Interviewer: A methionine on a target helix sits at the heart of this site. The target is methionyl-tRNA formyltransferase from the Bacteroidota/Chlorobiota group: MATERSSTDVCKVIFMGSPDFAVPSLEALVRKGFDVCMVCTPPDKRRSRGGDPEPTAVKKKAIELGLPTVDVADVKDPVFCETLRSLDADLSVVVAFRLLPKAVLDATRLGAVNIHASLLPAYRGAAPIHHAVLNGDKQTGCTLFMLNQAMDAGQILAQKTAPIHPNDTTGDVYERLQNVGAKLLVETLPAWNRGDIQPISQDERLASAAPKVFSADGWLRLQQSAAQVHNQARAMTPSPGAWIKLDGDKVKILRTRLLELRELQAFTQAMMEESIGEAQDAGSSRQGSGNQGSWNQGTSRQSGVQPGSFAVWDKRLFLGCAEQSVVEIVSLQQPGKSAVSGYEFSLGKEVTSLRAKGVESVESPDKTKK

The starting minibinder is: MDDFPLGMDEEEMEAFTRRTLREMFRRQGFDVDDDEFDELLERMMAIYRRNPERFKERFQEMYENLQ

Co-folded model of the target and the binder:
Amino acid sequence: MATERSSTDVCKVIFMGSPDFAVPSLEALVRKGFDVCMVCTPPDKRRSRGGDPEPTAVKKKAIELGLPTVDVADVKDPVFCETLRSLDADLSVVVAFRLLPKAVLDATRLGAVNIHASLLPAYRGAAPIHHAVLNGDKQTGCTLFMLNQAMDAGQILAQKTAPIHPNDTTGDVYERLQNVGAKLLVETLPAWNRGDIQPISQDERLASAAPKVFSADGWLRLQQSAAQVHNQARAMTPSPGAWIKLDGDKVKILRTRLLELRELQAFTQAMMEESIGEAQDAGSSRQGSGNQGSWNQGTSRQSGVQPGSFAVWDKRLFLGCAEQSVVEIVSLQQPGKSAVSGYEFSLGKEVTSLRAKGVESVESPDKTKK
Amino acid sequence: MDDFPLGMDEEEMEAFTRRTLREMFRRQGFDVDDDEFDELLERMMAIYRRNPERFKERFQEMYENLQ
Repeated sequence: MATERSSTDVCKVIFMGSPDFAVPSLEALVRKGFDVCMVCTPPDKRRSRGGDPEPTAVKKKAIELGLPTVDVADVKDPVFCETLRSLDADLSVVVAFRLLPKAVLDATRLGAVNIHASLLPAYRGAAPIHHAVLNGDKQTGCTLFMLNQAMDAGQILAQKTAPIHPNDTTGDVYERLQNVGAKLLVETLPAWNRGDIQPISQDERLASAAPKVFSADGWLRLQQSAAQVHNQARAMTPSPGAWIKLDGDKVKILRTRLLELRELQAFTQAMMEESIGEAQDAGSSRQGSGNQGSWNQGTSRQSGVQPGSFAVWDKRLFLGCAEQSVVEIVSLQQPGKSAVSGYEFSLGKEVTSLRAKGVESVESPDKTKK
Repeated sequence: MDDFPLGMDEEEMEAFTRRTLREMFRRQGFDVDDDEFDELLERMMAIYRRNPERFKERFQEMYENLQ
């Protein structure tokens, strides 16, 4: 079985893709000697105000590699399907493109294969990476599978796992998975072309959804633990962005961090020390060192963490979350301003008197708003 | 879940503080053994001895926030 190789050294491939995620796969196919006979992309689109339409990342790479391209406005156009049939390719490789009609899937002898950025059947849909990070998963991967007319439900040819590190953003995992997927593709296609792979049906009982994410999904829910807030923040980074409201302003949270054990111990001690030993009875001011070690500077001296409160400790900014937990705000950005560190932000504000507004139990009005 | 105890002596406060801190750290993903808590607990009890009434008030707030 695994000992027999195809007598053909070259597999003729139609490639269909659009975003940066698909580019390493196109490059890997060319580098490994596949005959990429056509690259299908969406038409050029205007991406800046007043600018000319720009090609997709895949189209830019195809031109750089000297590959033929076709712009596809409508995958249901019979001319498109006839063009594909005329190429007499062995298969179509589809990475982050569109749902294809049966005629297009049938246009090649081996049909179409797709790379999905999850370990299918988990996280079917538009945003598998976002949801894996959001849920705090420690592992994800890529799945190479046969397309059918159902979204992400076709038979699996191969999978490869990849880690999600504790501080990885969706952007970090995206970069890792685009390369994992490219390698999986070029390592699997020869065996598929030879007929050496038995496709495996997905277990529908294990399926889960990964719907598209919107700006409103980045509005941090502070009534969850610091770990969950951290996961939401890193899942929405870099796009669509994580944010809170502060005095009516939408403030982007660019990077968060959870405390390690020793740091949490020191923080806990420091907050208790500050709350009982304060100059409250004498009205004295804090030292000029810039330490603001109390959650509340008002008349009520509380050591309890409140969701949405701020603390400054050890020249770092912390945001209160549920369950007596805190997340460090490493960097953030106010509207129209440059990104700053949490500490820099605290120097220009009385942050301990402020309250961050996260998404409340009543949902945001419309997920498409923003 | 349990009501905050009233009228604890120092030994009872120490035991309660240890349990509460262990649960707080466990919820944040840390399973620490007693040795790893000894330094923190010692420092917390030193704070308690300097102002027992304020410590009880502030620690009760921390405990309630774990709910």

How do they meet?

Designer: Three binder helices gather around that helix, which carries Met272, and reach nearby loops. Residues numbered up to 67 are the binder's, and higher numbers are the target's. All structures and outcomes here are computed, not measured. Each trial modifies the parent, the best design so far.

Interviewer: The first trial makes Arg27Asn, Phe30Tyr, Arg50Asn and Arg58Ala. What do the original residues touch?

Designer: Arg27 grazes target Glu323, Phe30 covers Glu260, Leu261 and Leu264, Arg50 pairs with Glu273, and Arg58 meets Met272, Ser275 and Ser303. Predicted affinity falls sharply. No reliable pose emerges, and no single substitution can be blamed.

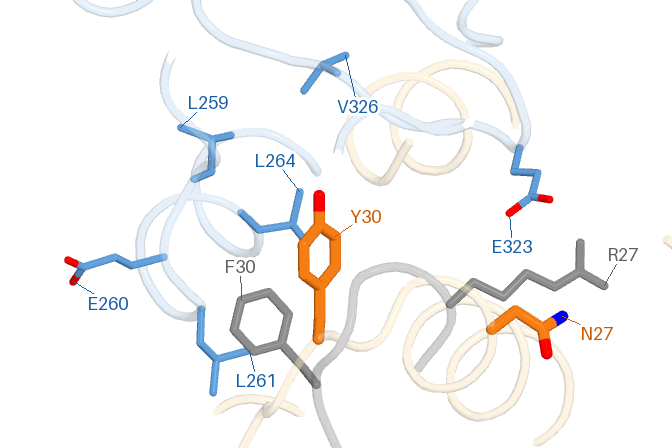
Phe30Tyr and Arg27Asn overlaid on the parent's pose, with old side chains gray, new ones orange, and target residues including Leu261 and Glu323 blue. The close-ups each come from a single predicted structure, whose polar contacts are dashed; the text follows the consensus of the predictions, so the two can differ.

Interviewer: What about Phe25Val with Leu66Tyr?

Designer: Phe25, in helix 1, lies against Leu261, Leu264 and Gln265, and Leu66 against Gln324. The variant ranks far worse and has no dependable placement. Valine may be too short to cover the leucines.

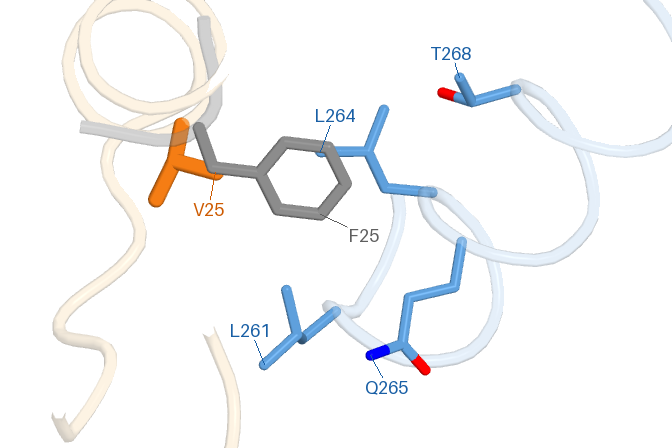
Phe25Val beside target Leu261, Leu264 and Gln265.

Interviewer: And Glu36Ile with Leu66Lys?

Designer: Glu36's backbone hydrogen-bonds to Gln265, while Leu66 touches Gln324. The modelled interaction gets weaker. Ile36 only brushes Gln265, Lys66 has no steady partner, and binder Met62 leaves Gln324, suggesting that the end of helix 3 loosens.

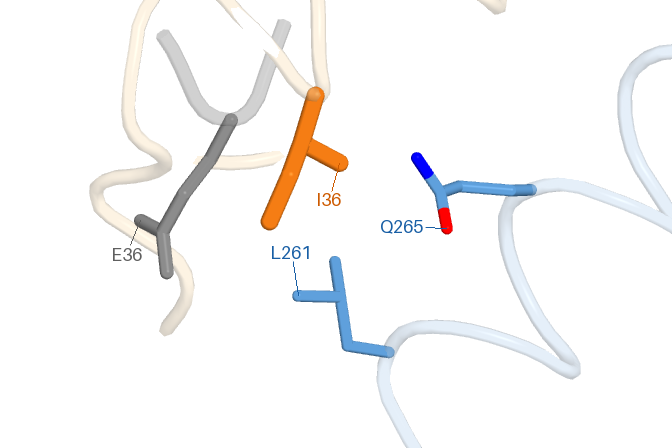
Glu36Ile near target Leu261 and Gln265.

Interviewer: How do Met44Ala and Ile47Val fare?

Designer: Both helix 2 residues touch Met272, and Ile47 also reaches Glu273 and Ile276. The pair comes out behind in the prediction. The smaller side chains keep those partners but probably fill the space less well, and binder Phe55 loses Met272.

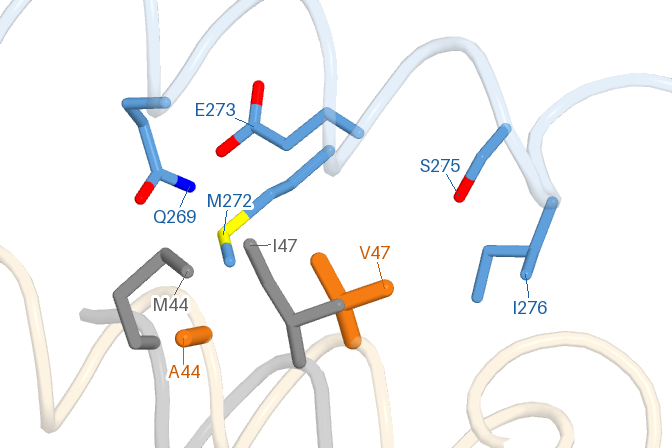
Ile47Val and Met44Ala with target Met272, Glu273 and Ile276.

Interviewer: Take Phe25His, Asn51Arg, Arg54Lys and Arg58Ala.

Designer: Phe25 covers the leucines, Asn51 skims Ile276, Arg54 rests on it, and Arg58 spans Met272, Ser275 and Ser303. This ranks worse. Arg51 gains a hydrogen bond to Ile276's backbone, but His25 loses Leu261, perhaps because a polar ring suits that hydrophobic patch poorly.

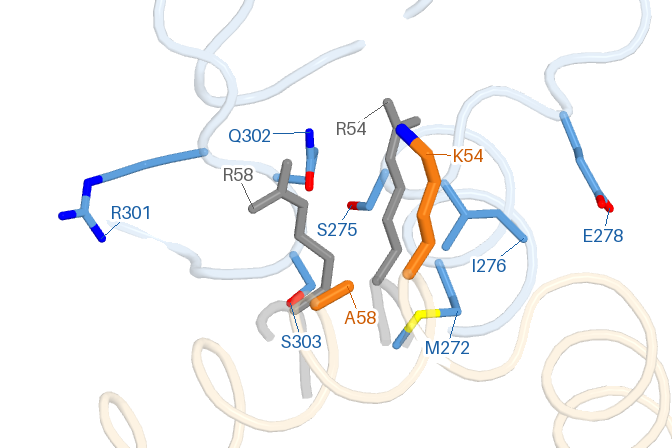
Arg58Ala and Arg54Lys near target Met272, Ile276 and Ser303.

Interviewer: What of Phe25Ile with Val32Ile?

Designer: Val32, in a loop, shares Leu261 with Phe25. Predicted affinity falls. Ile32 keeps that contact, but Ile25 scarcely reaches the leucines, so position 25 seems to need phenylalanine's shape as well as its hydrophobicity.

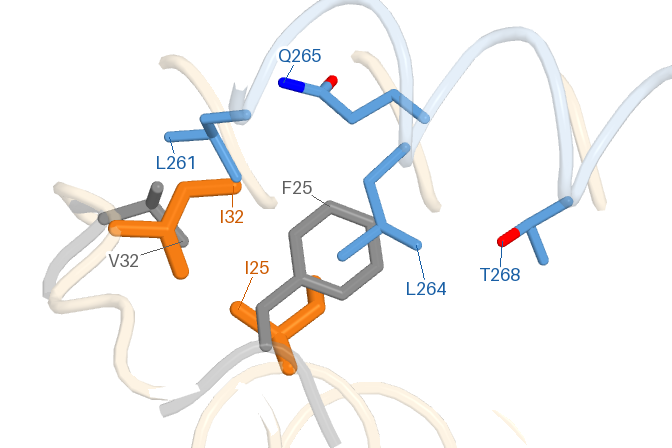
Phe25Ile and Val32Ile beside target Leu261 and Leu264.

Interviewer: And Met24Leu, Glu36Met, Arg50Ala and Phe59Tyr?

Designer: Met24 touches Thr268 and Gln324, Glu36 bonds to Gln265, Arg50 pairs with Glu273, and Phe59 contacts Met272. These are predicted to diminish binding greatly. Leu24 loses Thr268, the salt bridge goes, and Tyr59 leaves Met272. Those losses may add up.

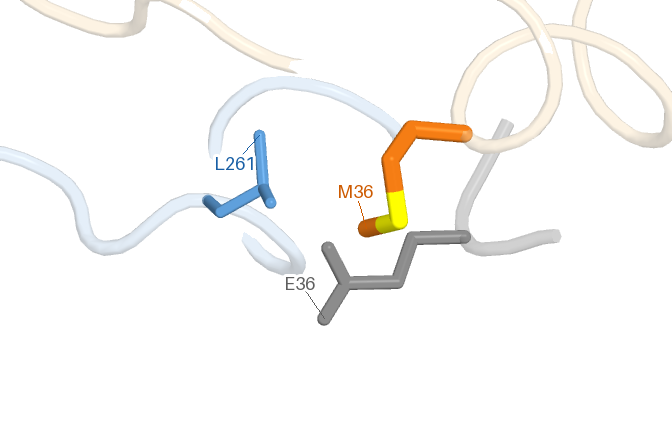
Glu36Met near target Leu261.

Interviewer: What happens with Ile47His and Glu61Ser?

Designer: Ile47 sits among Met272, Glu273 and Ile276, while Glu61 skirts the target loop around Ser303. The design ranks worse. Ser61 hydrogen-bonds to that loop and His47 to Met272's backbone, apparently too little to replace isoleucine's nonpolar packing.

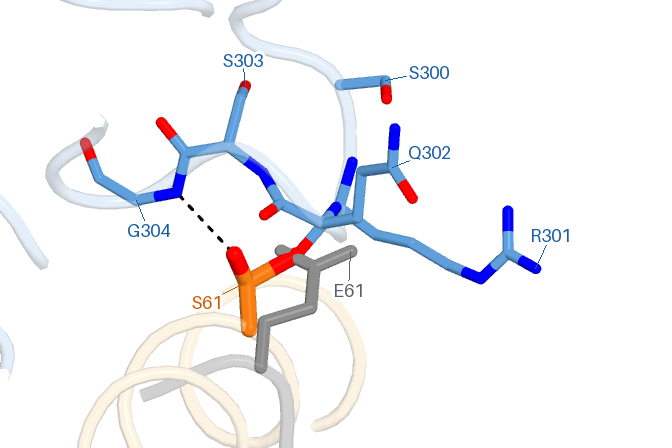
Glu61Ser with target Gln302, Ser303 and Gly304.

Interviewer: Consider Arg27Tyr, Arg50Leu, Arg54Asn and Met62Asp.

Designer: Arg27 grazes Glu323, and the others contact Glu273, Ile276 and Gln324, respectively. The modelled interaction gets much weaker, with no trustworthy pose. Removing three arginines and adding an aspartate may be unfavorable beside the target's glutamates.

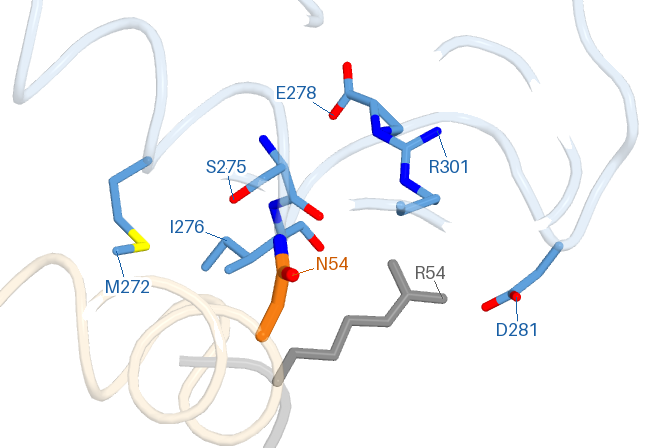
Arg54Asn overlaid on the parent's pose near target Ser275 and Ile276.

Interviewer: How about Gln28Asn with Phe30Ser?

Designer: Gln28 lies on Leu264 and Ser325, and Phe30 on Glu260 and both leucines. The variant comes out far behind in the prediction, its placement uncertain. Shortening both side chains plausibly uncovers the leucine patch.

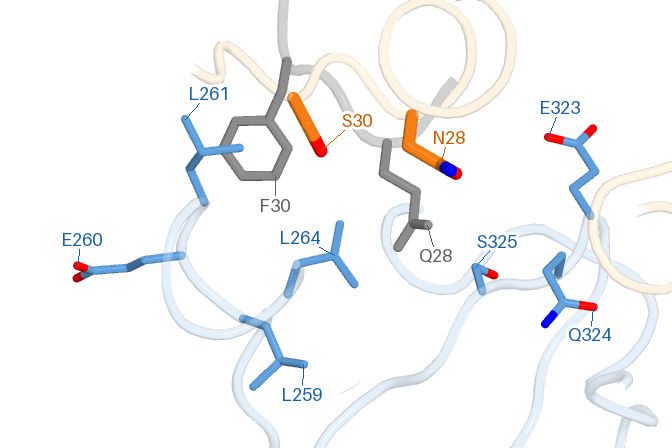
Gln28Asn and Phe30Ser overlaid on the parent's pose beside target Leu261, Leu264 and Ser325.

Interviewer: And Arg27Phe with Met44Lys?

Designer: Arg27 hardly reaches Glu323, whereas Met44 rests against Met272. Predicted affinity falls steeply. There is no clear pose to inspect, though burying a lysine's charge beside Met272 could be costly.

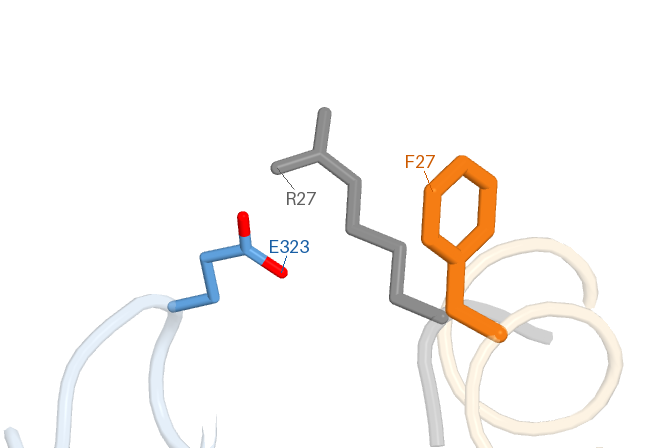
Arg27Phe overlaid on the parent's pose near target Glu323.

Interviewer: What do Met24Leu, Ile47Val, Arg54Met and Arg58Glu do?

Designer: Along the target helix, Met24 touches Thr268, Ile47 and Arg58 share Met272, and Arg54 meets Ile276. This ranks far worse. Glu58 hydrogen-bonds to Ser275 and Ser303, but Leu24 loses Thr268 and Val47 keeps only Glu273. Thinner central packing is a likely cause.

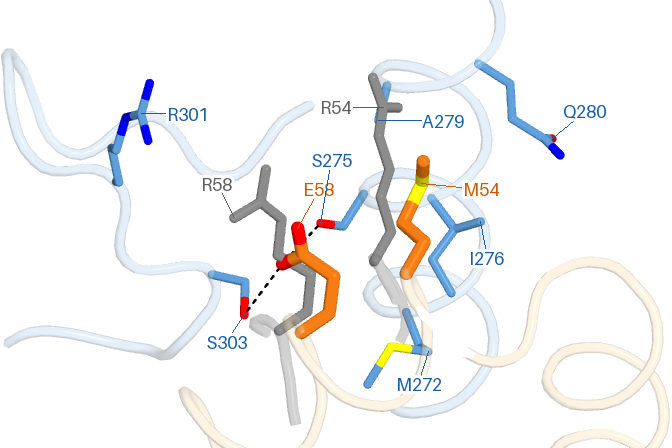
Arg58Glu and Arg54Met with target Ser275, Ile276 and Ser303.

Interviewer: And Phe59Leu with Leu66Tyr?

Designer: Phe59 contacts Met272, and Leu66 contacts Gln324. Predicted affinity is about unchanged, so the parent stays. Leu59 has no stable contact, while Tyr66 bonds to Glu323's backbone, perhaps compensating. Tolerance of Leu66Tyr here points toward Phe25Val as the trouble in their earlier pairing.

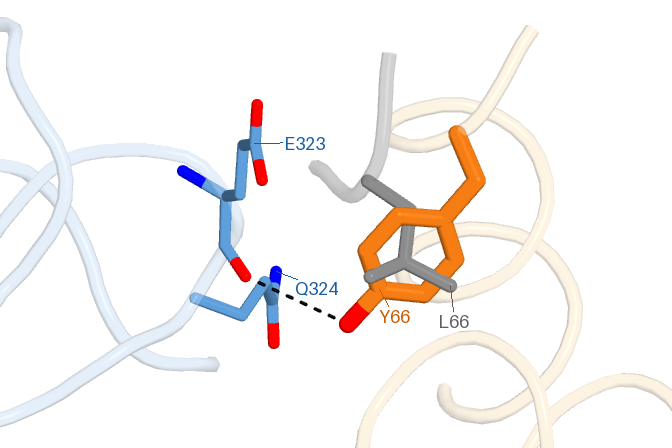
Leu66Tyr beside target Glu323 and Gln324.

Interviewer: What about Leu40Phe with Glu61Gln?

Designer: Leu40, in helix 2, touches Gln265, and Glu61 skims the Ser303 loop. The pair is predicted to boost binding and is carried forward as the new parent. Phe40 reaches Thr268 as well as Gln265, and Gln61 settles against Ser303. The ring may fill spare room, but either substitution could be responsible.

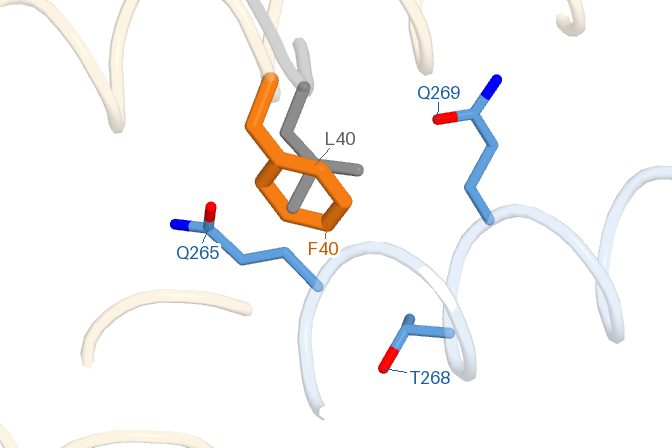
Leu40Phe with target Gln265, Thr268 and Gln269.

Interviewer: How do Glu36Thr, Arg50Ala, Phe55Ile and Phe59Leu compare?

Designer: In this parent, Glu36 and Arg50 form salt bridges with Arg262 and Glu273, and both phenylalanines touch Met272. The modelled interaction gets weaker. Ile55 and Leu59 still reach Met272, so the cost may lie in the lost bridges or in poorer coverage without the rings.

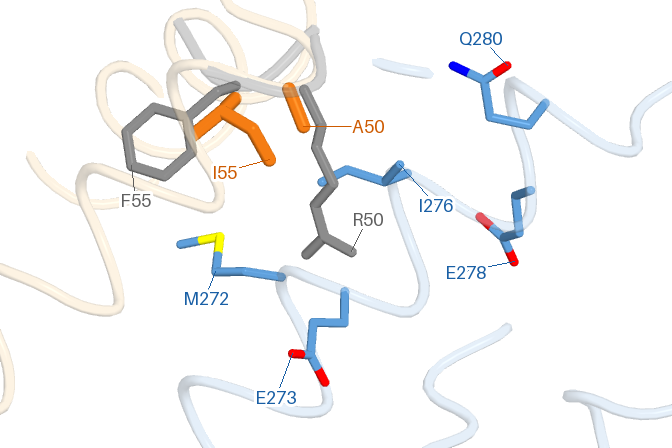
Phe55Ile and Arg50Ala near target Met272, Glu273 and Ile276.

Interviewer: And Met44Gln, Phe55Tyr, Arg58Ala and Met62Ile?

Designer: The first three all touch Met272, while Met62 touches only Gln324. The variant comes out ahead in the prediction and becomes the parent. Tyr55 and Ala58 keep Met272, Gln44 only brushes it, and Ile62 adds Met271 and Met272. Binder Asn65 regains hydrogen bonds to Val305 and Gln324 that the previous parent lacks. Ile62's extra hydrophobic packing is a plausible reason, though no trial isolates it.

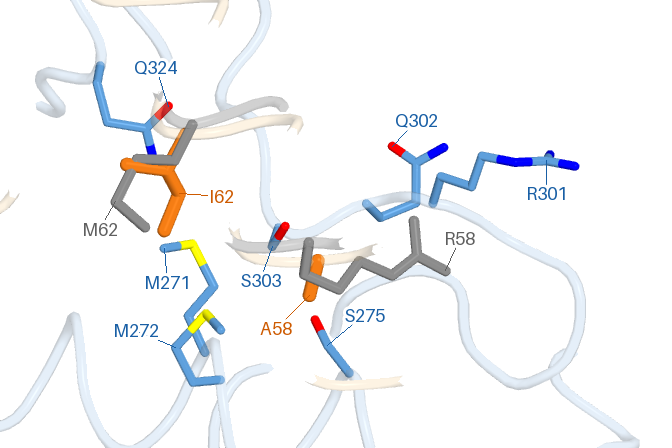
Arg58Ala and Met62Ile with target Met271, Met272 and Gln324.

Interviewer: What of Glu36Gln, Arg43Tyr, Asn51Met and Tyr55Arg?

Designer: Glu36 now makes only glancing contacts, Arg43 lies on Gln269, Asn51 on Ile276, and Tyr55 on Met272. The design ranks far worse, without a credible pose. Trading a ring for a charge beside Met272 may contribute.

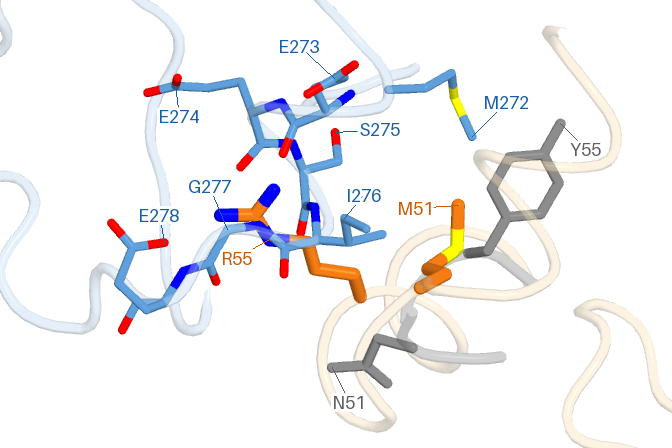
Tyr55Arg and Asn51Met overlaid on the parent's pose near target Met272 and Ile276.

Interviewer: Which design is best overall?

Designer: The one carrying Leu40Phe, Met44Gln, Phe55Tyr, Arg58Ala, Glu61Gln and Met62Ile. It ranks far better than the start and has a confidently predicted interface: MDDFPLGMDEEEMEAFTRRTLREMFRRQGFDVDDDEFDEFLERQMAIYRRNPERYKEAFQQIYENLQ

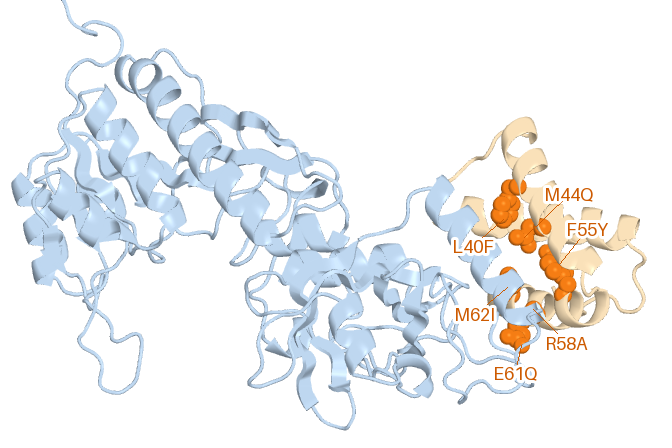
The final complex, with the target pale blue, the binder pale orange, and side chains that differ from the start as orange spheres.

Interviewer: So what does this target want from a binder?

Designer: The predictions favor a largely nonpolar cup around target Met272, made of Ile47, Tyr55, Ala58, Phe59 and Ile62, with Ile47 also reaching Ile276. They favor phenylalanines at 25 and 30 over the target's leucine patch, and the best design has another at 40 against Gln265 and Thr268. At the edge, the neutral amides Gln61 and Asn65 hydrogen-bond to target loops, although one improvement comes without Asn65's bonds.

Because the substitutions come in groups, the cautions are inferences. The predictions argue against smaller or more polar residues at 25, 30 and 47, positive charges at 44 or 55, and giving up central packing for extra hydrogen bonds.